Nanobody edits against a Flavobacteriales DUF2007 protein

The target was a DUF2007 domain-containing protein from a Flavobacteriales bacterium, possibly one domain of it.

Target sequence: MNQNKWITLVKTSKPYQLNLIKGKLLENEIHAVIINKIDSSYLNFGEAELKVLESDFERAQEILNDVEK

Starting nanobody, numbered sequentially: QVKLQQSGGGLVQPGGSLRLSCAASESIFIVLSMGWYRQAPGNQRELVATILLGGLIKYADSVKGRFTISRDNAKNTVYLQMNNLEPGDTAVYYCNLRELGESGGRASYWGQGTQVTVSS

Modelled complex:
Amino acid sequence: MNQNKWITLVKTSKPYQLNLIKGKLLENEIHAVIINKIDSSYLNFGEAELKVLESDFERAQEILNDVEK
Amino acid sequence: QVKLQQSGGGLVQPGGSLRLSCAASESIFIVLSMGWYRQAPGNQRELVATILLGGLIKYADSVKGRFTISRDNAKNTVYLQMNNLEPGDTAVYYCNLRELGESGGRASYWGQGTQVTVSS
């Protein structure tokens, strides 16, 4: 069967932005996970990622943009 | 408030190329999309191309294969490369940016417009 994997929608050094995006997606029944690596002092700079299922990738972006008009 | 500064445009012969750019003057909380619209005299403003938050790109059918949109996230700048221009591409081109603000509300900002004229 098709494998529906998590892919990155947003990568940012400002993880507080991701919570707002995740909330907006959930309002429309799209689930997202946040992988936060900001606290890694060994790496160059911390990054956080918001991921969605591949099957939701296009719809998630369209919903966030609200361009139906 | 966010200001979008456009550059590029001008007069070109059919078959020619132009490149438009548009830069945001301030920090934006979350950029949902950046894109280009155009309006010819007597017509409604129409979508040309837009690039969404995760990189999904949409083009008007009339420009597919001829125009390419790109974005420099570090500079909050969007570009439109216009190749093989036709007289029907003559219009004022407007940059658009859509923001998701800290309150969760959406806002839309427009550039000042730049004239593109394709004439023999």
């Amino acid at each position: 069967m098709n494998q529906n994997k998590w892919i990155t929608l947003v990568k940012t050094s400002k993880p507080y932005q991701l919570n707002l995006i995740k909330g907006k997606l959930l309002e429309n029944e799209i689930h997202a996970v946040i992988i936060n690596k900001i606290d890694s002092s060994y790496l160059n700079f911390g990054e956080a990622e918001l991921k969605v299922l591949e099957s939701d990738f296009e719809r998630a972006q369209e919903i966030l943009n609200d361009v139906e008009k | 408030q966010v200001k979008l500064q456009q550059s590029g445009g001008g007069l070109v012969q059919p078959g020619g190329s132009l490149r438009l750019s548009c830069a945001a003057s301030e920090s934006i909380f979350i950029v949902l999309s950046m894109g280009w619209y155009r309006q010819a005299p007597g017509n409604q403003r129409e979508l040309v191309a837009t690039i969404l938050l995760g990189g999904l790109i949409k083009y008007a059918d009339s420009v597919k294969g001829r125009f390419t949109i790109s974005r420099d996230n570090a500079k909050n700048t969007v570009y439109l490369q216009m190749n093989n221009l036709e007289p029907g591409d003559t219009a004022v081109y407007y940059c658009n940016l859509r923001e998701l603000g800290e309150s969760g509300g959406r806002a839309s900002y427009w550039g000042q417009g730049t004239q593109v004229t394709v004439s023999s």

All structures and outcomes here came from computed predictions rather than measurements.

Step 1 modeled p.Phe29Asp in CDR1, which appeared to impair binding. Phe29 had rested against target Tyr16 and Gln17, its backbone hydrogen-bonded to Gln17. Aspartate instead formed a salt bridge with target Lys14, as did binder Glu102, while CDR3 lost hydrogen bonds to target Lys24 and Asn65. The new charge pairs apparently could not replace those contacts, and Phe29 stayed.

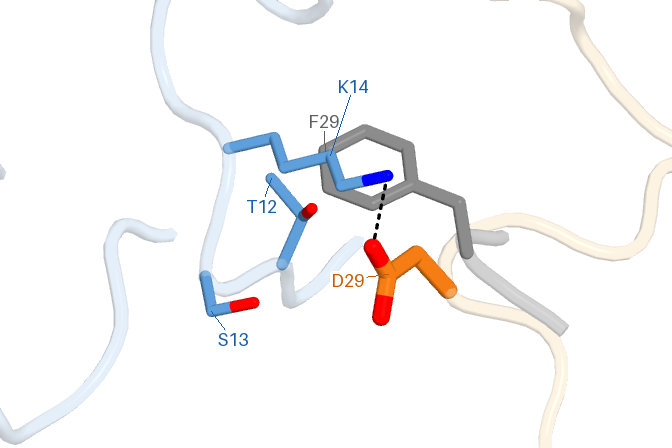
p.Phe29Asp near target Thr12, Ser13 and Lys14, with the old binder laid onto the new pose (old side chain gray, new orange, target residues blue). In every panel, a dashed line is a polar contact in that particular model; the description keeps to bonds found in a majority of the models.

In step 2, given p.Lys58Asn in CDR2, predicted binding dropped. Lysine had formed a salt bridge with target Glu62. The shorter, neutral asparagine made no steady contact, and binder Leu52 also lost touch with Glu62. Lys58 was retained.

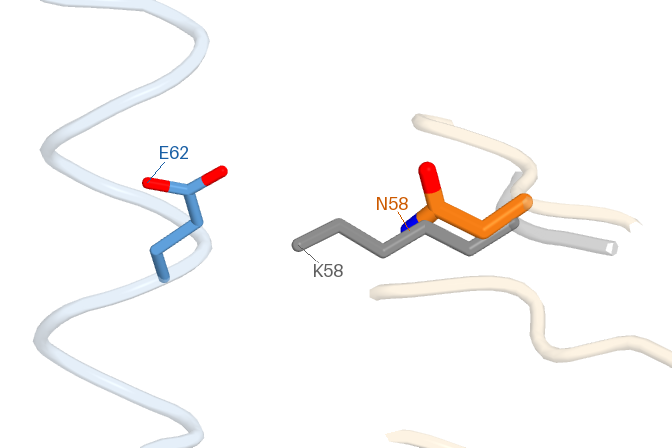
p.Lys58Asn beside target Glu62.

Step 3 compared p.Arg106Ser in CDR3 with the working design, and it was predicted to be better. Arginine had hydrogen-bonded to the backbone of target Ile63 and Leu64, but sat near the like charge of target Lys24. Serine hydrogen-bonded to the target's Val67 backbone and paired backbone to backbone with its Glu68, while binder Arg98 and Leu100 also reached Val67. Less repulsion and a closer fit to the target's tail plausibly both helped. The edit was carried forward.

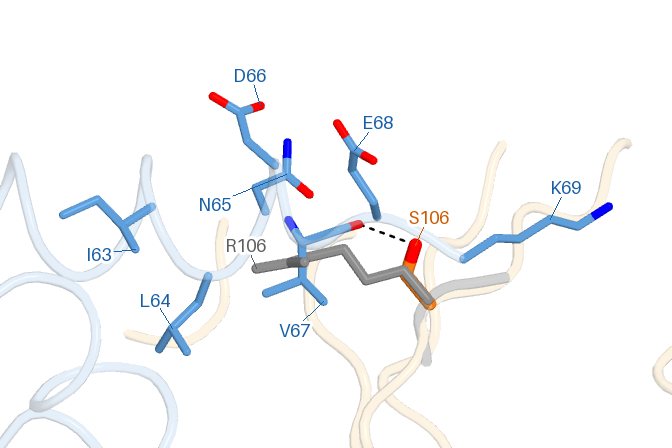
p.Arg106Ser along target Ile63 through Lys69.

The short version for step 4, p.Leu56Ile in CDR2, was likely far worse binding. Leucine had lain against target Glu58, with its backbone hydrogen-bonded to target Gln61. The variant gave no reliable pose, so the cause was uncertain, though isoleucine's branch next to the backbone may have strained the loop. Leu56 stayed.

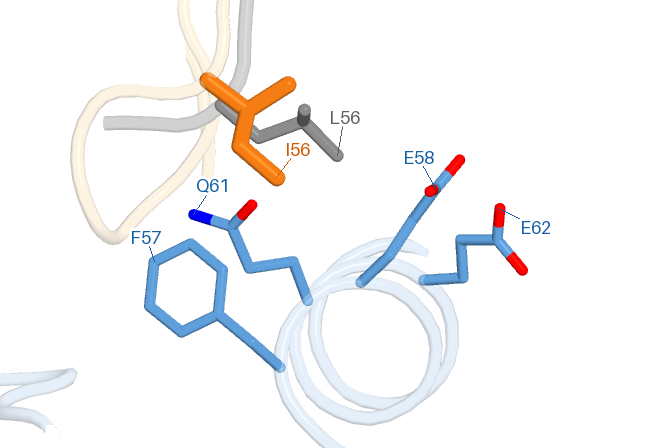
p.Leu56Ile near target Phe57, Glu58, Gln61 and Glu62.

In step 5, the p.Arg98Lys/p.Glu102Pro variant's predicted affinity increased. In CDR3, Lys98 kept arginine's packing and backbone-directed hydrogen bond at target Asn65, but lost the bond to target Val67. Residue 102 only grazed target Leu20 before and after. Proline may have stiffened the loop, but the contacts did not explain the gain, and neither edit could be credited alone. Both entered the working design.

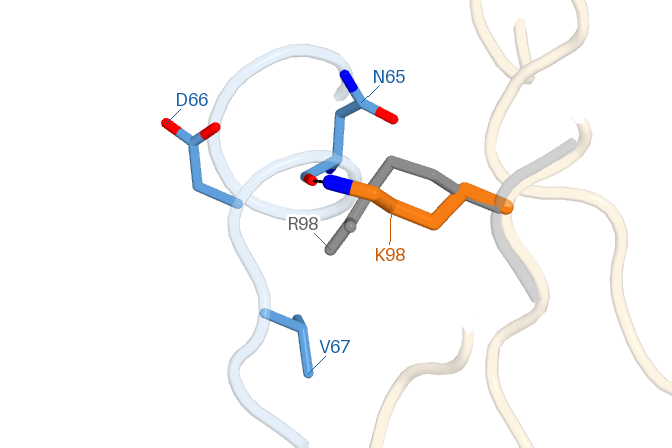
p.Arg98Lys beside target Asn65, Asp66 and Val67.

Given p.Gly104Ser in step 6, the variant was expected to fall far short of the working design. This CDR3 glycine's backbone had hydrogen-bonded to target Lys24. Serine lost that bond and merely brushed target Leu20, and binder Ser106 lost its pairing with target Glu68. The loop probably needed a conformation that glycine adopts more easily, and Gly104 was kept.

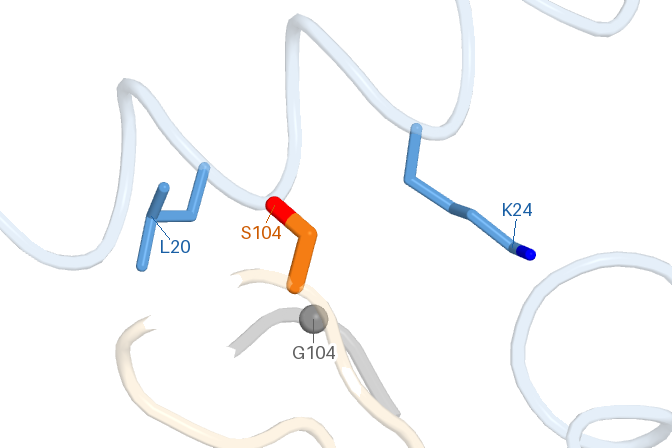
p.Gly104Ser near target Leu20 and Lys24.

Step 7 modeled p.Ile28Val in CDR1, which appeared to leave binding essentially unaffected. Neither residue made steady contact with the target, so the missing methyl group presumably mattered little. Ile28 remained.

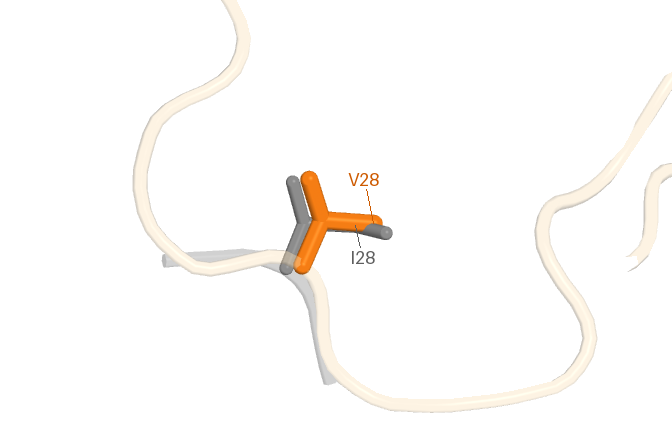
p.Ile28Val, with no target residue close enough to draw.

In step 8, given p.Ser106Arg, predicted binding dropped. Arginine returned to its earlier contacts and its place near target Lys24, giving up serine's bonds to target Val67 and Glu68. Binder Lys98 also let go of target Asn65, and binder Leu100 of Val67. This mirrored step 3, and Ser106 stayed.

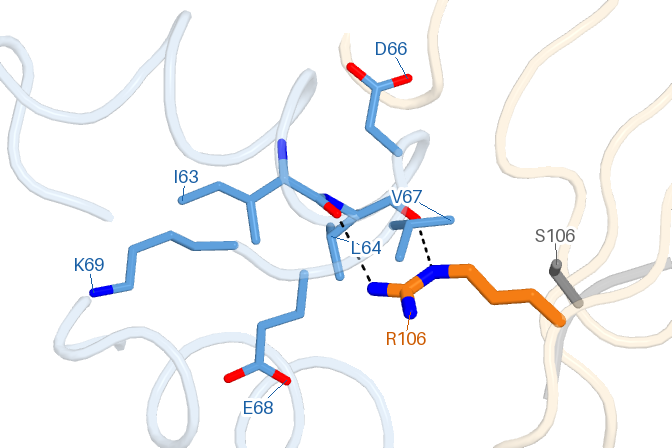
p.Ser106Arg near target Ile63, Leu64 and Asp66 through Lys69.

Step 9 set p.Ser33Thr/p.Leu56Trp against the working design, and it was predicted to be far worse. Ser33 in CDR1 had hydrogen-bonded to target Asn65, and Leu56 had contacted target Glu58 and Gln61. Both replacements added bulk, but no dependable pose emerged and their effects could not be separated. Neither was kept.

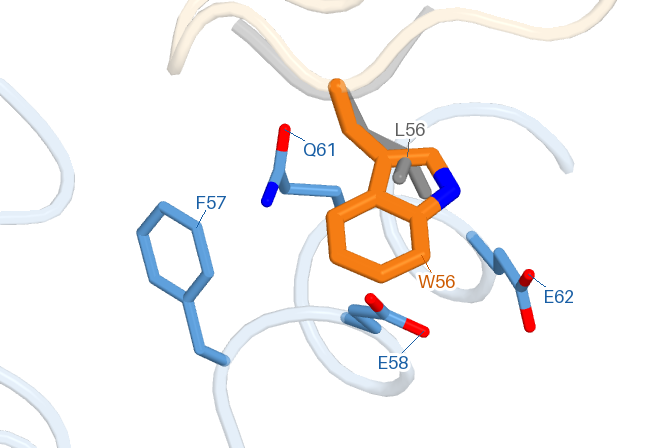
p.Leu56Trp near target Phe57, Glu58, Gln61 and Glu62, with the variant laid onto the earlier design's pose.

For step 10, p.Ile30Pro/p.Ser106Gly, the short version was likely far worse binding. Ile30 in CDR1 had packed against target Gln17 and Ile21, whereas proline only skimmed target Tyr16 and Gln17. Gly106 held none of serine's contacts. The pose shifted and binder Phe29 lost its hold, despite new contacts from binder Leu32 and Thr50. Either edit could have been responsible, and both were discarded.

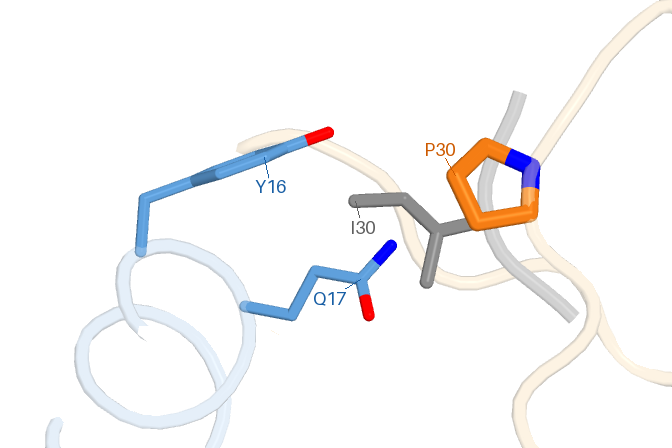
p.Ile30Pro near target Tyr16 and Gln17, with the old binder laid onto the new pose.

In step 11, the p.Leu52Gln variant's predicted affinity decreased sharply. This CDR2 leucine had lain across Gln61, Glu62 and Asn65 on a target helix. Glutamine yielded no trustworthy pose. Although those target residues are polar, their carbon portions may have been better covered by a nonpolar side chain. Leu52 stayed.

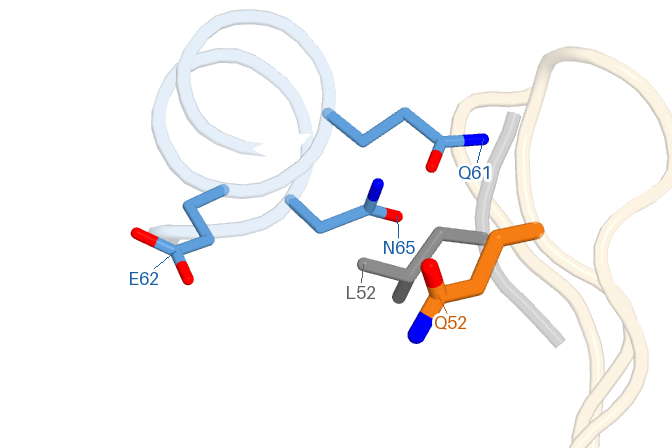
p.Leu52Gln beside target Gln61, Glu62 and Asn65.

Given p.Gly101Ser in step 12, the variant was expected to roughly equal the working design. Both residues made only glancing contact with target Leu20. Unlike Gly104, this CDR3 glycine had no hydrogen bond to the target to lose. The edit was not adopted.

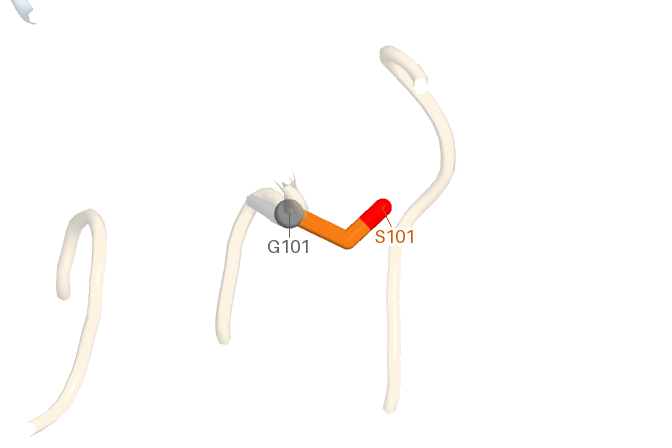
p.Gly101Ser, with no target residue near enough to show.

Step 13 modeled p.Gly54Asn in CDR2, which appeared to impair binding severely. The glycine backbone had hydrogen-bonded to target Gln61, as had those of binder Gly55 and Leu56. With asparagine, the binder could not be placed confidently. A side chain may have crowded this close approach or reshaped the turn, and Gly54 was retained.

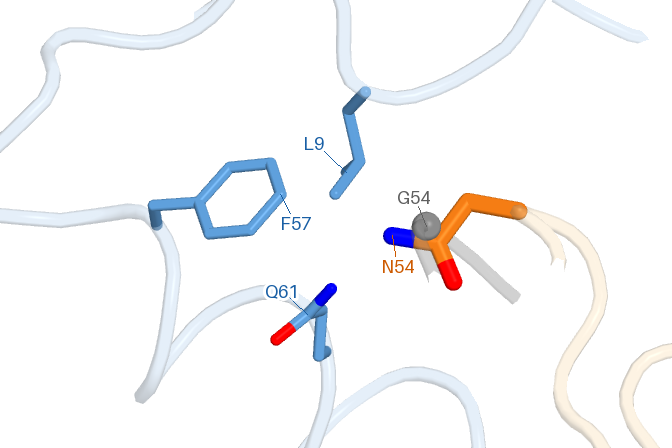
p.Gly54Asn near target Leu9, Phe57 and Gln61.

In step 14, given p.Phe29Leu, predicted binding fell. Leucine only brushed target Lys14, Tyr16 and Gln17, without phenylalanine's packing or backbone hydrogen bond. Binder Leu100 also traded target Leu20 and Val67 for Ile21. Together with step 1, this suggested that the aromatic ring mattered beyond simple hydrophobicity. Phe29 stayed.

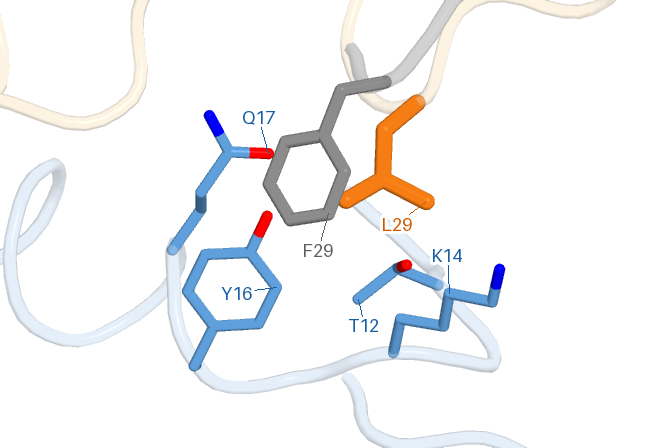
p.Phe29Leu near target Thr12, Lys14, Tyr16 and Gln17, with the old binder laid onto the new pose.

Step 15 compared p.Leu53Ile in CDR2 with the working design, and it was predicted to be better. Leucine had packed against Val10 on a target strand. Isoleucine kept that contact and added target Gln61, so its shape seemed to fill the space between strand and helix more fully. The edit was carried forward.

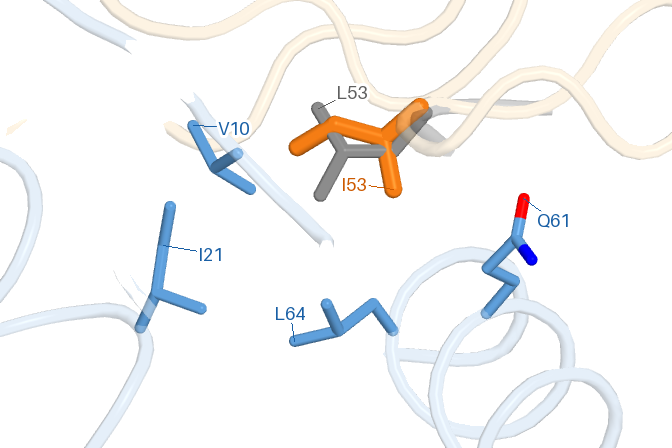
p.Leu53Ile among target Val10, Ile21, Gln61 and Leu64.

The short version for step 16, p.Ser33Thr, was likely far worse binding. Threonine preserved the hydrogen bond to target Asn65, but binder Leu32 lost its packing on Asn65, binder Ile53 its contact with target Gln61, and binder Lys58 its salt bridge to target Glu62. The extra methyl group probably disturbed the fit along the helix. This edit alone might therefore have accounted for step 9, and Ser33 stayed.

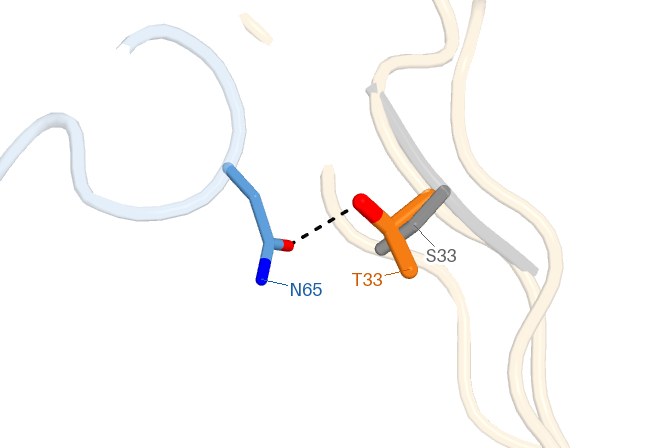
p.Ser33Thr beside target Asn65.

In step 17, the p.Ser33Val/p.Pro102Gly variant's predicted affinity decreased sharply, and no credible pose was found. Valine is branched like threonine and lacks the hydroxyl that had bonded to target Asn65. Glycine may have loosened CDR3, where proline had only grazed target Leu20. Step 16 made position 33 the likelier cause, without proving it. Neither edit was kept.

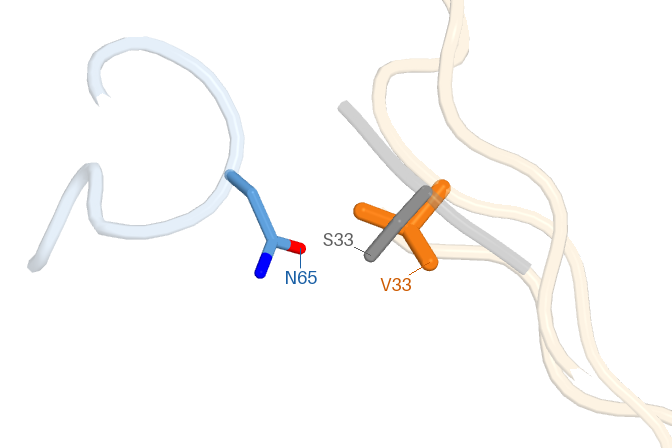
p.Ser33Val beside target Asn65.

Given p.Leu56Ser in step 18, the variant was expected to roughly match the working design. Serine kept the backbone bond to target Gln61 and replaced leucine's packing with hydrogen bonds to target Glu58 and Gln61, while binder Leu52 lost contact with target Glu62. The trade seemed even, suggesting that isoleucine's shape, rather than the absence of leucine, had hurt in step 4. Leu56 remained.

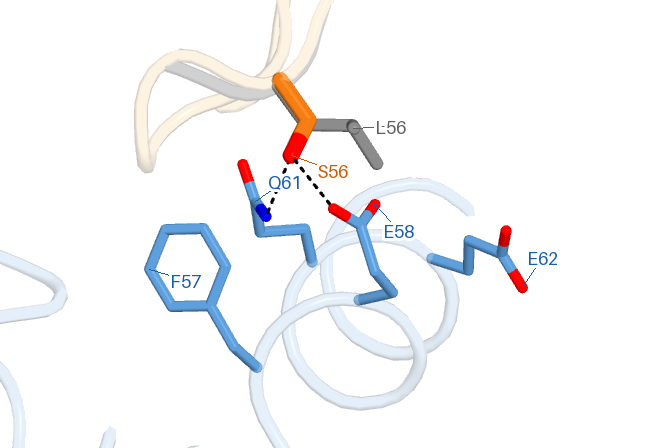
p.Leu56Ser near target Phe57, Glu58, Gln61 and Glu62.

The best design carried p.Leu53Ile/p.Arg98Lys/p.Glu102Pro/p.Arg106Ser. It was predicted to bind far better than the starting nanobody, with a confidently modeled interface.

Final sequence: QVKLQQSGGGLVQPGGSLRLSCAASESIFIVLSMGWYRQAPGNQRELVATILIGGLIKYADSVKGRFTISRDNAKNTVYLQMNNLEPGDTAVYYCNLKELGPSGGSASYWGQGTQVTVSS

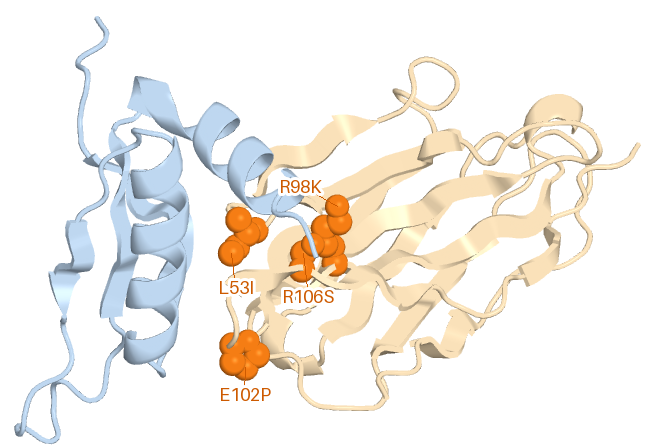
The whole final complex, target pale blue and binder pale orange, with side chains that differ from the start as orange spheres.

The predictions favored a close fit along the target helix bearing Gln61, Glu62 and Asn65. On the binder, that meant a small hydroxyl at Ser33, nonpolar packing from Leu52 and Ile53, a positive charge at Lys58, and Gly54 within a turn whose backbone bonded to Gln61. Position 56 accepted leucine or serine.

At the target's other contacted helix, they favored aromatic Phe29 against Tyr16 and Gln17, with Ile30 and Leu100 supplying nonpolar packing and Gly104 bonding to target Lys24. The target's Val67 and Glu68 were best met by small, neutral Ser106. Binder Lys98 and Pro102 were favored as a pair, while positions 28 and 101 tolerated the small changes tried.

The predictions argued against branching next to the backbone at binder positions 33 and 56, adding side chains at 54 or 104, and placing arginine at 106 near target Lys24. They also disfavored giving up the ring at 29, the nonpolar side chain at 52 or the salt bridge from 58.